Researcher: The target is a leucine-rich repeat protein from Perkinsela sp. CCAP 1560/4, possibly just one domain of it.

Target sequence: MVHDNEDFKWSCKTENGTGTLGFEFLPCSMKTLRMFINALSGTIQLADLPGKIEVVYLYDNQMTGSLNFDRLPATVRTLNLSENKYTGEVSLENFPKCLEYLSLANNQLSDTICLTALSPAFESMYLEKNNFEGSVDFTRLPKSVRSIQLSENRFYLII

Starting minibinder sequence: MSLSDGFELRVFRVRSRDDDDDDLDLIEVLDEDGDIVIEMEVSADSGLTPEQARRMVERLLGRA

Predicted starting complex, target first:
């Protein structure tokens, strides 16, 4: 039965989920989840991620809804949610202390952002191609920061 | 969505180079072209069989 995989076909381009991805079904010891299907739809609840997870890639899909970072597992170091259809505002003020990489690029996120409470391990943030607005204060970035991308938004003052 | 849609699932163990570190199970789901579309790393202590991993992925994707 080496070819049983022919019985387990997914159509990456035909199925749209309207509910929430089942993060609660993942093993509690999971460290890495990377999803490159490019046809996923539905919503996520980041609070449902397994408590030891470190890396989550869920980019280039059709995901929708809002994002709440206030209850990310404390172990998360890398979170890439770019190239989806996420909407609403986000708070960047309660990141896990070990968060190093966040990409939200190319979504439909809006409202203002605050960069004054980034984690001390933080290195890279990609927020370009959204509907973010207002002003951004760069004077309190951690020394660890290597890149922050904000282009293609509606910011009117970047200091 | 079911893995019966032409995707392949593999589970294999990645041994740590350091005897003190945890071994990991790597779960890969591949599409018809052989490209990885889902990749997961979990403690080898979880002991997931290919059938258990398949059901886990189906529940992850099939919850509405």
């Amino acid at each position: 039965m080496v070819h049983d995989n022919e019985d387990f076909k997914w159509s990456c381009k035909t199925e749209n989920g309207t509910g929430t991805l089942g993060f609660e079904f993942l093993p509690c010891s999971m460290k890495t989840l990377r999803m490159f299907i490019n046809a996923l739809s539905g919503t996520i609840q980041l609070a449902d991620l397994p408590g030891k997870i470190e890396v989550v890639y869920l980019y280039d899909n059709q995901m929708t809804g809002s994002l709440n970072f206030d209850r990310l597992p404390a172990t998360v170091r890398t979170l890439n949610l770019s190239e989806n259809k996420y909407t609403g505002e986000v708070s960047l003020e309660n990141f896990p202390k070990c968060l190093e990489y966040l990409s939200l690029a190319n979504n439909q996120l809006s409202d203002t952002i605050c960069l004054t409470a980034l984690s001390p391990a933080f290195e890279s943030m990609y927020l370009e191609k959204n509907n973010f607005e207002g002003s951004v204060d760069f004077t309190r970035l951690p020394k660890s920061v290597r890149s922050i991308q904000l282009s293609e938004n509606r910011f009117y003052l970047i200091i | 969505m079911s893995l019966s849609d032409g995707f392949e699932l593999r589970v294999f163990r990645v041994r740590s180079r350091d005897d003190d570190d945890d071994d990991l199970d790597l779960i890969e789901v591949l599409d018809e072209d052989g490209d990885i579309v889902i990749e997961m790393e979990v403690s080898a202590d979880s002991g997931l069989t290919p059938e258990q991993a398949r059901r886990m992925v189906e529940r992850l994707l099939g919850r509405a």

Modeller: Every structure and outcome here is a prediction model's reading of the interface, and none is an experimental measurement.

Researcher: What does E to R at position 39, in the binder's third strand, do?

Modeller: The variant is predicted to bind far more weakly. E39 pairs its backbone with target R34 and forms a salt bridge to it. With arginine, no reliable pose emerges, probably because attraction gives way to repulsion between positive charges.

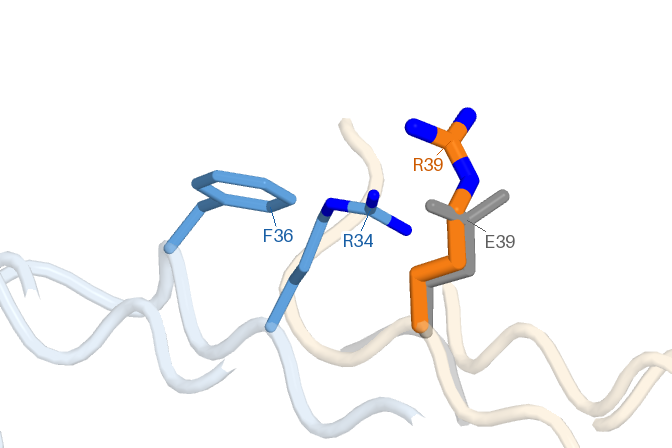
E to R at position 39 near target R34 and F36, with the old side chain gray, the new one orange and target residues blue. The close-ups each come from a single predicted structure, whose polar contacts are dashed; only those that persist from model to model count as bonds in the text.

Researcher: And E to Y at position 39?

Modeller: It underperforms badly in silico. Tyrosine keeps the backbone hydrogen bond to target R34 and lies against T32 and R34, but the salt bridge disappears and the pose shifts. Both substitutions suggest that the negative charge matters here, so E39 stays.

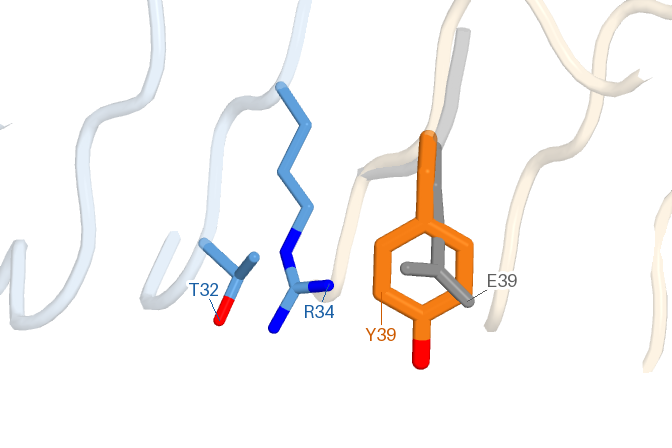
E to Y at position 39, with target T32 and R34.

Researcher: How about M to L at position 1, the binder's N-terminus?

Modeller: Predicted binding is essentially unchanged. Neither side chain holds a steady contact with the target. The pose shifts and binder F7 leaves target K9, apparently at little cost. The starting design remains the best design so far.

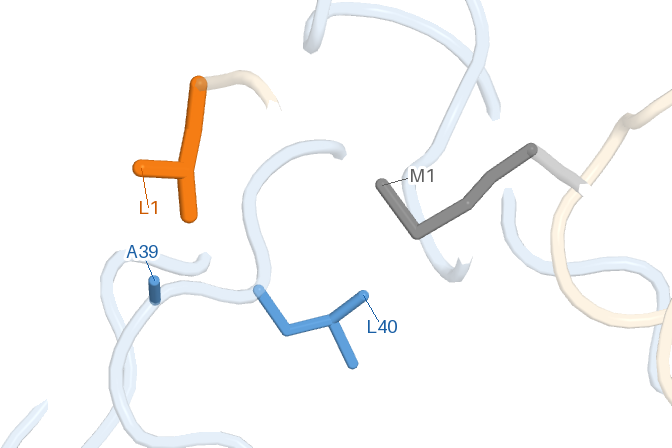
M to L at position 1, with target A39 and L40.

Researcher: What happens with R to F at position 59, in the binder's helix?

Modeller: That is a much poorer predicted binder. R59 rests against target F25, while phenylalanine touches F8 and G22 as well. However, the pose moves, and binder L60 loses its packing and backbone hydrogen bond with target G22. The ring may gain its contacts by unseating the helix.

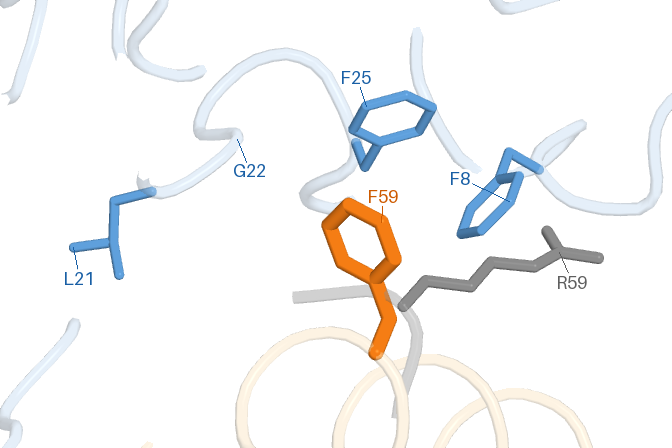
R to F at position 59, with target F8, L21, G22 and F25.

Researcher: Take I to V at position 38, in the third strand.

Modeller: It underperforms in silico. Isoleucine sits against target I37, and valine touches both M35 and I37 in a shifted pose. Contacts appear around target E6 to F8, but binder L60 loses its hydrogen bond to G22 and its packing on F23. The shorter side chain may support the original fit less well.

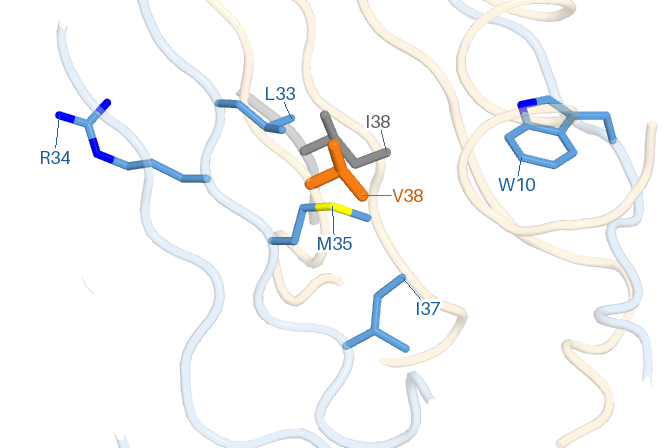
I to V at position 38, with target residues including M35 and I37.

Researcher: What about L to I at position 60, in the helix?

Modeller: Predicted binding is far weaker. Leucine nestles among target G22, F23, L26 and M35, with a backbone hydrogen bond to G22. Isoleucine reaches only F25 and M35, and the pose shifts. The two are equally large, so shape is the likely cause: isoleucine branches nearer the backbone and is less suited to helices.

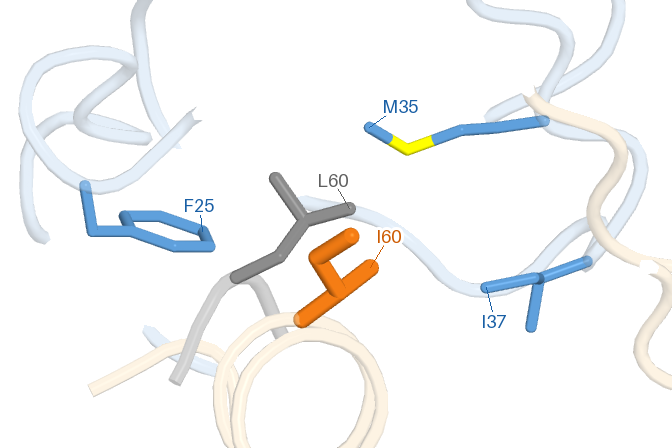
L to I at position 60, with target F25, M35 and I37.

Researcher: And A to L at position 64, the binder's C-terminus?

Modeller: This variant outperforms the starting design in silico. Alanine has no lasting target contact, whereas leucine reaches T20 and L21, and binder L60 now meets L21 too. The longer side chain plausibly extends the hydrophobic patch at the end of the helix. This becomes the best design so far, and L64 is carried forward.

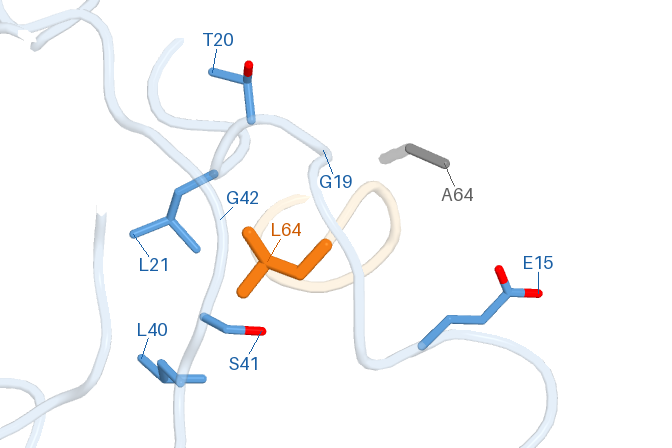
A to L at position 64, with target residues including T20, L21 and L40.

Researcher: On that design, what does R to A at position 63 do?

Modeller: It performs about equally in silico. In this loop position, arginine only grazes target G19, T20, E24 and F25, and alanine brushes T14, G19 and T20. There seems to be little to lose, and R63 is retained.

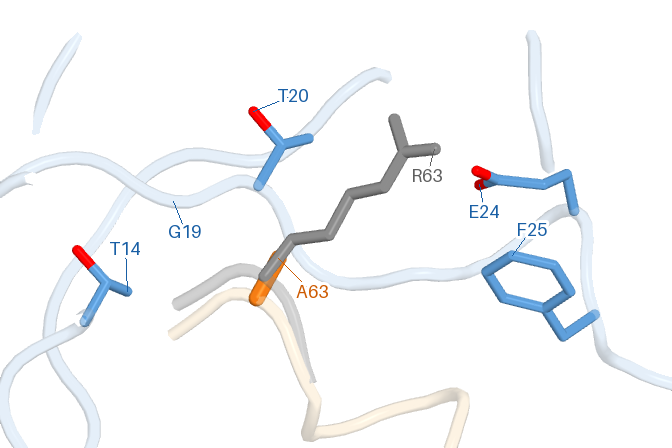
R to A at position 63, with target T14, G19, T20, E24 and F25.

Researcher: How does S to N at position 4, in the N-terminal loop, fare?

Modeller: Predicted binding stays level. Serine has no consistent partner, while asparagine lies against target S11 and forms a backbone hydrogen bond with it. That may be worth little in an exposed loop where water competes. The substitution is not kept.

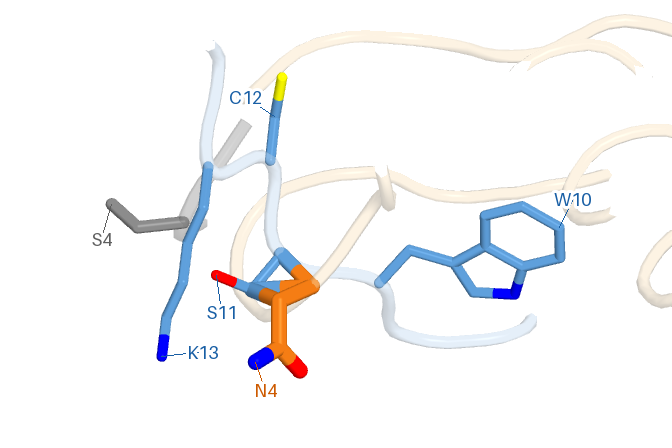
S to N at position 4, with target W10, S11, C12 and K13.

Researcher: What about M to P at position 1?

Modeller: It is predicted to bind much more weakly than the best design so far. In that design, M1 leans on target I37, and proline finds no stable contact. The pose shifts, pulling binder L60 away from target L21 and G22. Losing the methionine's contact may contribute, though it hardly explains so large an effect.

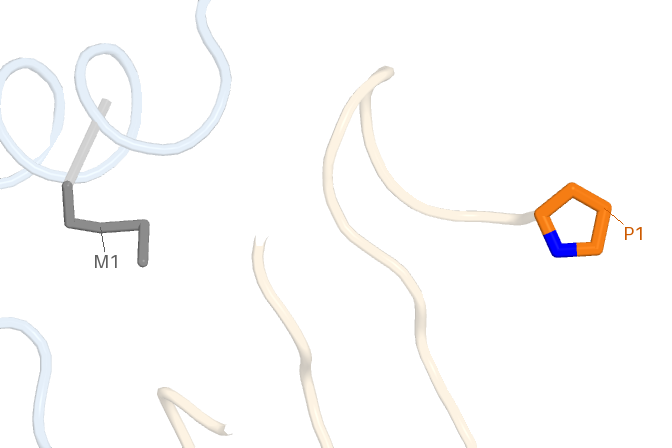
M to P at position 1, with no target residue near enough to be drawn.

Researcher: And S to L at position 46, in the loop after the third strand?

Modeller: The variant is neither a better nor a poorer predicted binder. Serine's hydrogen bond to target S29 gives way to leucine packing against P27, and binder I36 picks up target F36. The exchange seems roughly even, so S46 stays.

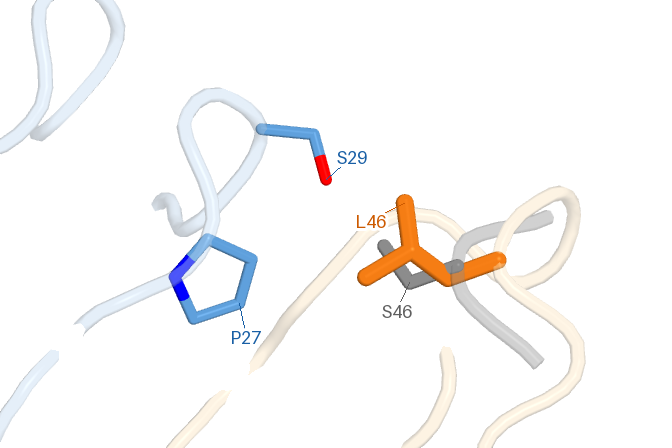
S to L at position 46, with target P27 and S29.

Researcher: What comes of V to Q at position 42, in the third strand?

Modeller: It is a poorer predicted binder. Valine sits against target P27, S29 and M30. Glutamine still touches S29 and M30 and adds a hydrogen bond to S29, but it leaves P27 and the pose shifts. A compact, nonpolar, strand-favoring residue probably suits this spot better than a long polar one.

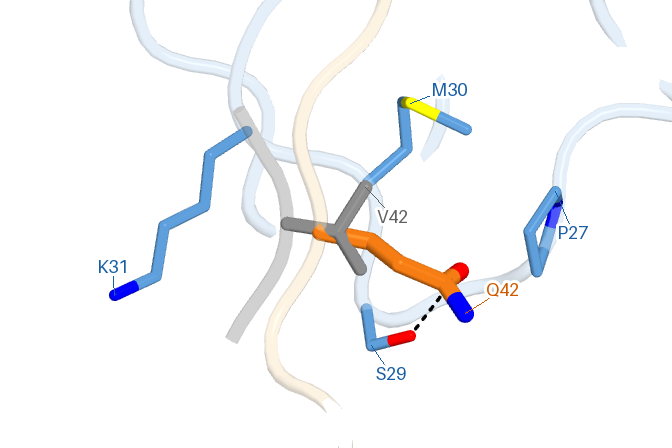
V to Q at position 42, with target P27, S29, M30 and K31.

Researcher: Take E to Q at position 8, in the binder's first strand.

Modeller: There is no real change in silico. Glutamate has no steady partner, and glutamine only skims target F8. Elsewhere, the binder gains contacts with target C12, F36 and W10, while its V42 loses P27 and S29. Those changes may cancel out.

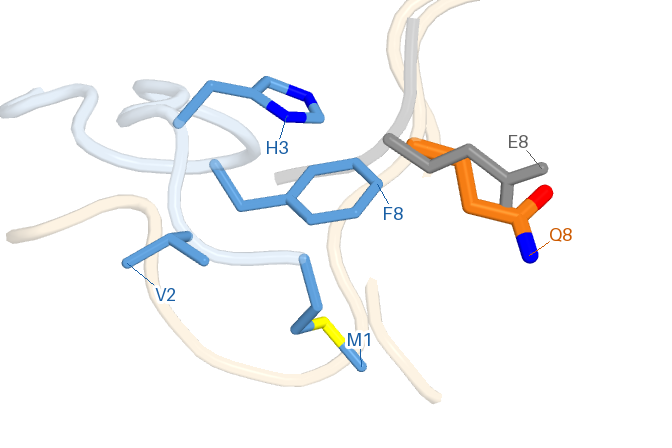
E to Q at position 8, with target M1, V2, H3 and F8.

Researcher: And E to H at position 8?

Modeller: Predicted binding is comparable to that of the best design so far. Histidine rests on target K9, and nearby contacts form with H3, E6 and F8, while binder V42 again lets go of P27 and S29. Neither substitution for E8 is carried forward.

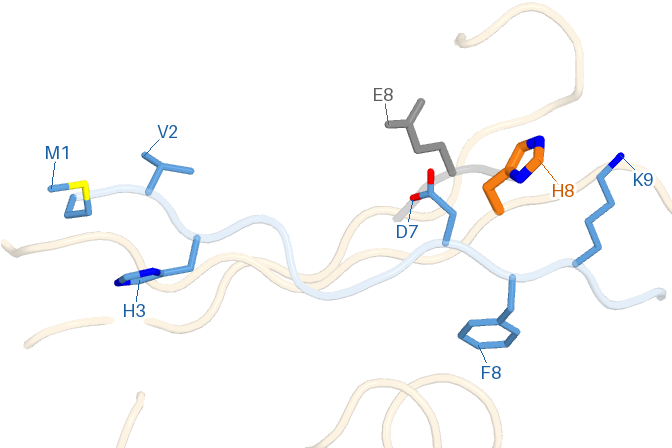
E to H at position 8, with target residues including D7, F8 and K9.

Researcher: What does F to L at position 7, in the N-terminal loop, do?

Modeller: The variant is predicted to bind more tightly. Phenylalanine lies against target W10. Leucine keeps that contact, adds a backbone hydrogen bond to W10 and reaches C12. Binder L9 also settles on W10 and binder L3 on target I37, although binder E8 now sits near the like-charged target D7. The smaller side chain may let the loop draw closer. With L7 and L64, this is now the best design so far.

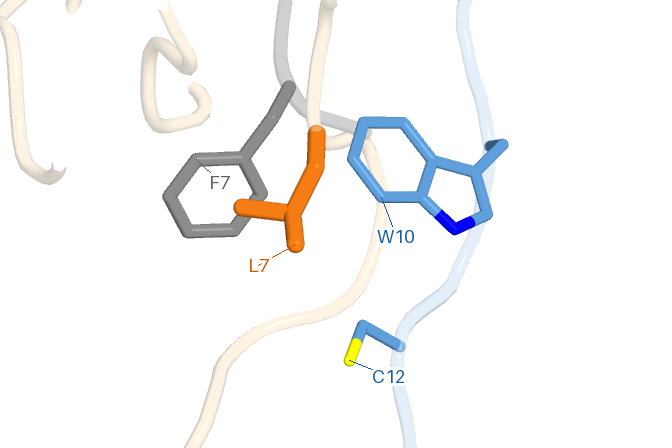
F to L at position 7, with target W10 and C12.

Researcher: From there, how about E to S at position 8?

Modeller: It makes no appreciable difference in silico. Serine removes the negative charge near target D7 and touches K9. That repulsion is presumably mild, which fits this position's tolerance of glutamine and histidine. E8 remains.

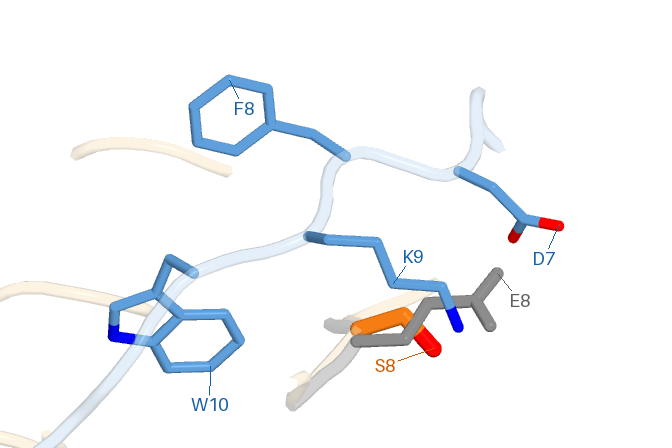
E to S at position 8, with target D7, F8, K9 and W10.

Researcher: And V to A at position 37, in the third strand?

Modeller: Predicted binding weakens. Valine forms a backbone hydrogen bond with target F36 and packs against I37. Alanine bonds to the backbone of both but loses the packing. Binder L7 also leaves target C12, and binder V29 and E58 lose target W10. Valine's bulk and preference for strands probably help steady this region.

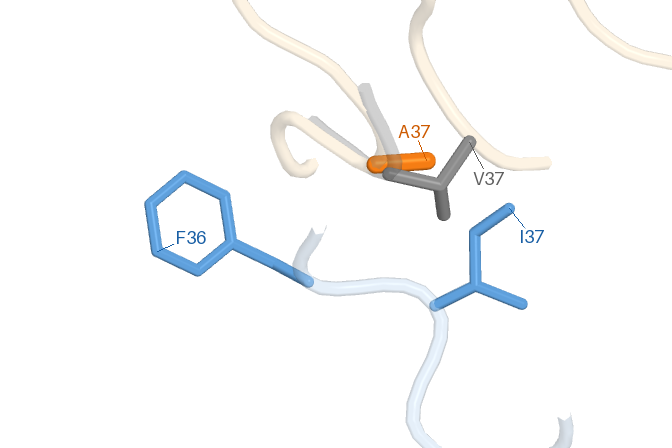
V to A at position 37, with target F36 and I37.

Researcher: What about M to P at position 1, now that L7 is present?

Modeller: This time predicted binding is about the same. M1 now only brushes target K13 and T14, and proline grazes A39. With binder L3 covering target I37, the methionine may have become dispensable, so a substitution's effect can depend on the rest of the design. M1 is kept.

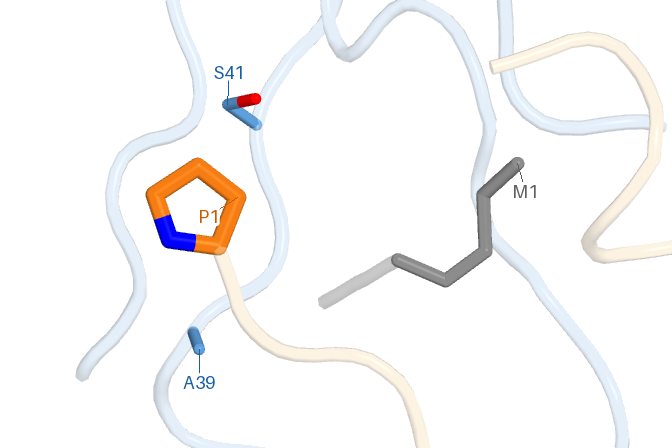
M to P at position 1, with target A39 and S41.

Researcher: Which design comes out best overall?

Modeller: The one combining A to L at position 64 with F to L at position 7. It far outperforms the starting design in silico, and its interface is predicted with confidence.

Final sequence: MSLSDGLELRVFRVRSRDDDDDDLDLIEVLDEDGDIVIEMEVSADSGLTPEQARRMVERLLGRL

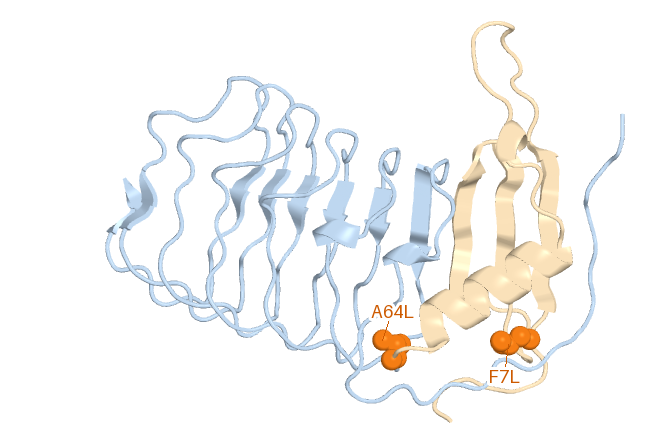
The whole final complex, with the target pale blue, the binder pale orange and the side chains that differ from the start as orange spheres.

Researcher: So what does this target want from a binder?

Modeller: The predictions favor a binder strand, positions 37 to 43, paired with the target's backbone from S29 to F36. It works best with glutamate at 39 opposite target R34, and with nonpolar side chains covering the target: V37 and I38 against I37, and V42 against M30.

Along the helix and its tail, they favor leucine at 60 among target L21, G22, F23, L26 and M35, arginine over phenylalanine at 59, and leucine at 64 reaching T20 and L21. In the N-terminal loop, they favor leucine at 7 against target W10 and C12. Binder positions 4, 8, 46 and 63 tolerate the substitutions tried, while proline at 1 is tolerated only in the design with L7.

The predictions argue against removing or reversing the charge at 39, shrinking 37 or 38, putting glutamine at 42 or isoleucine at 60, and adding contacts at the cost of pulling L60 out of place.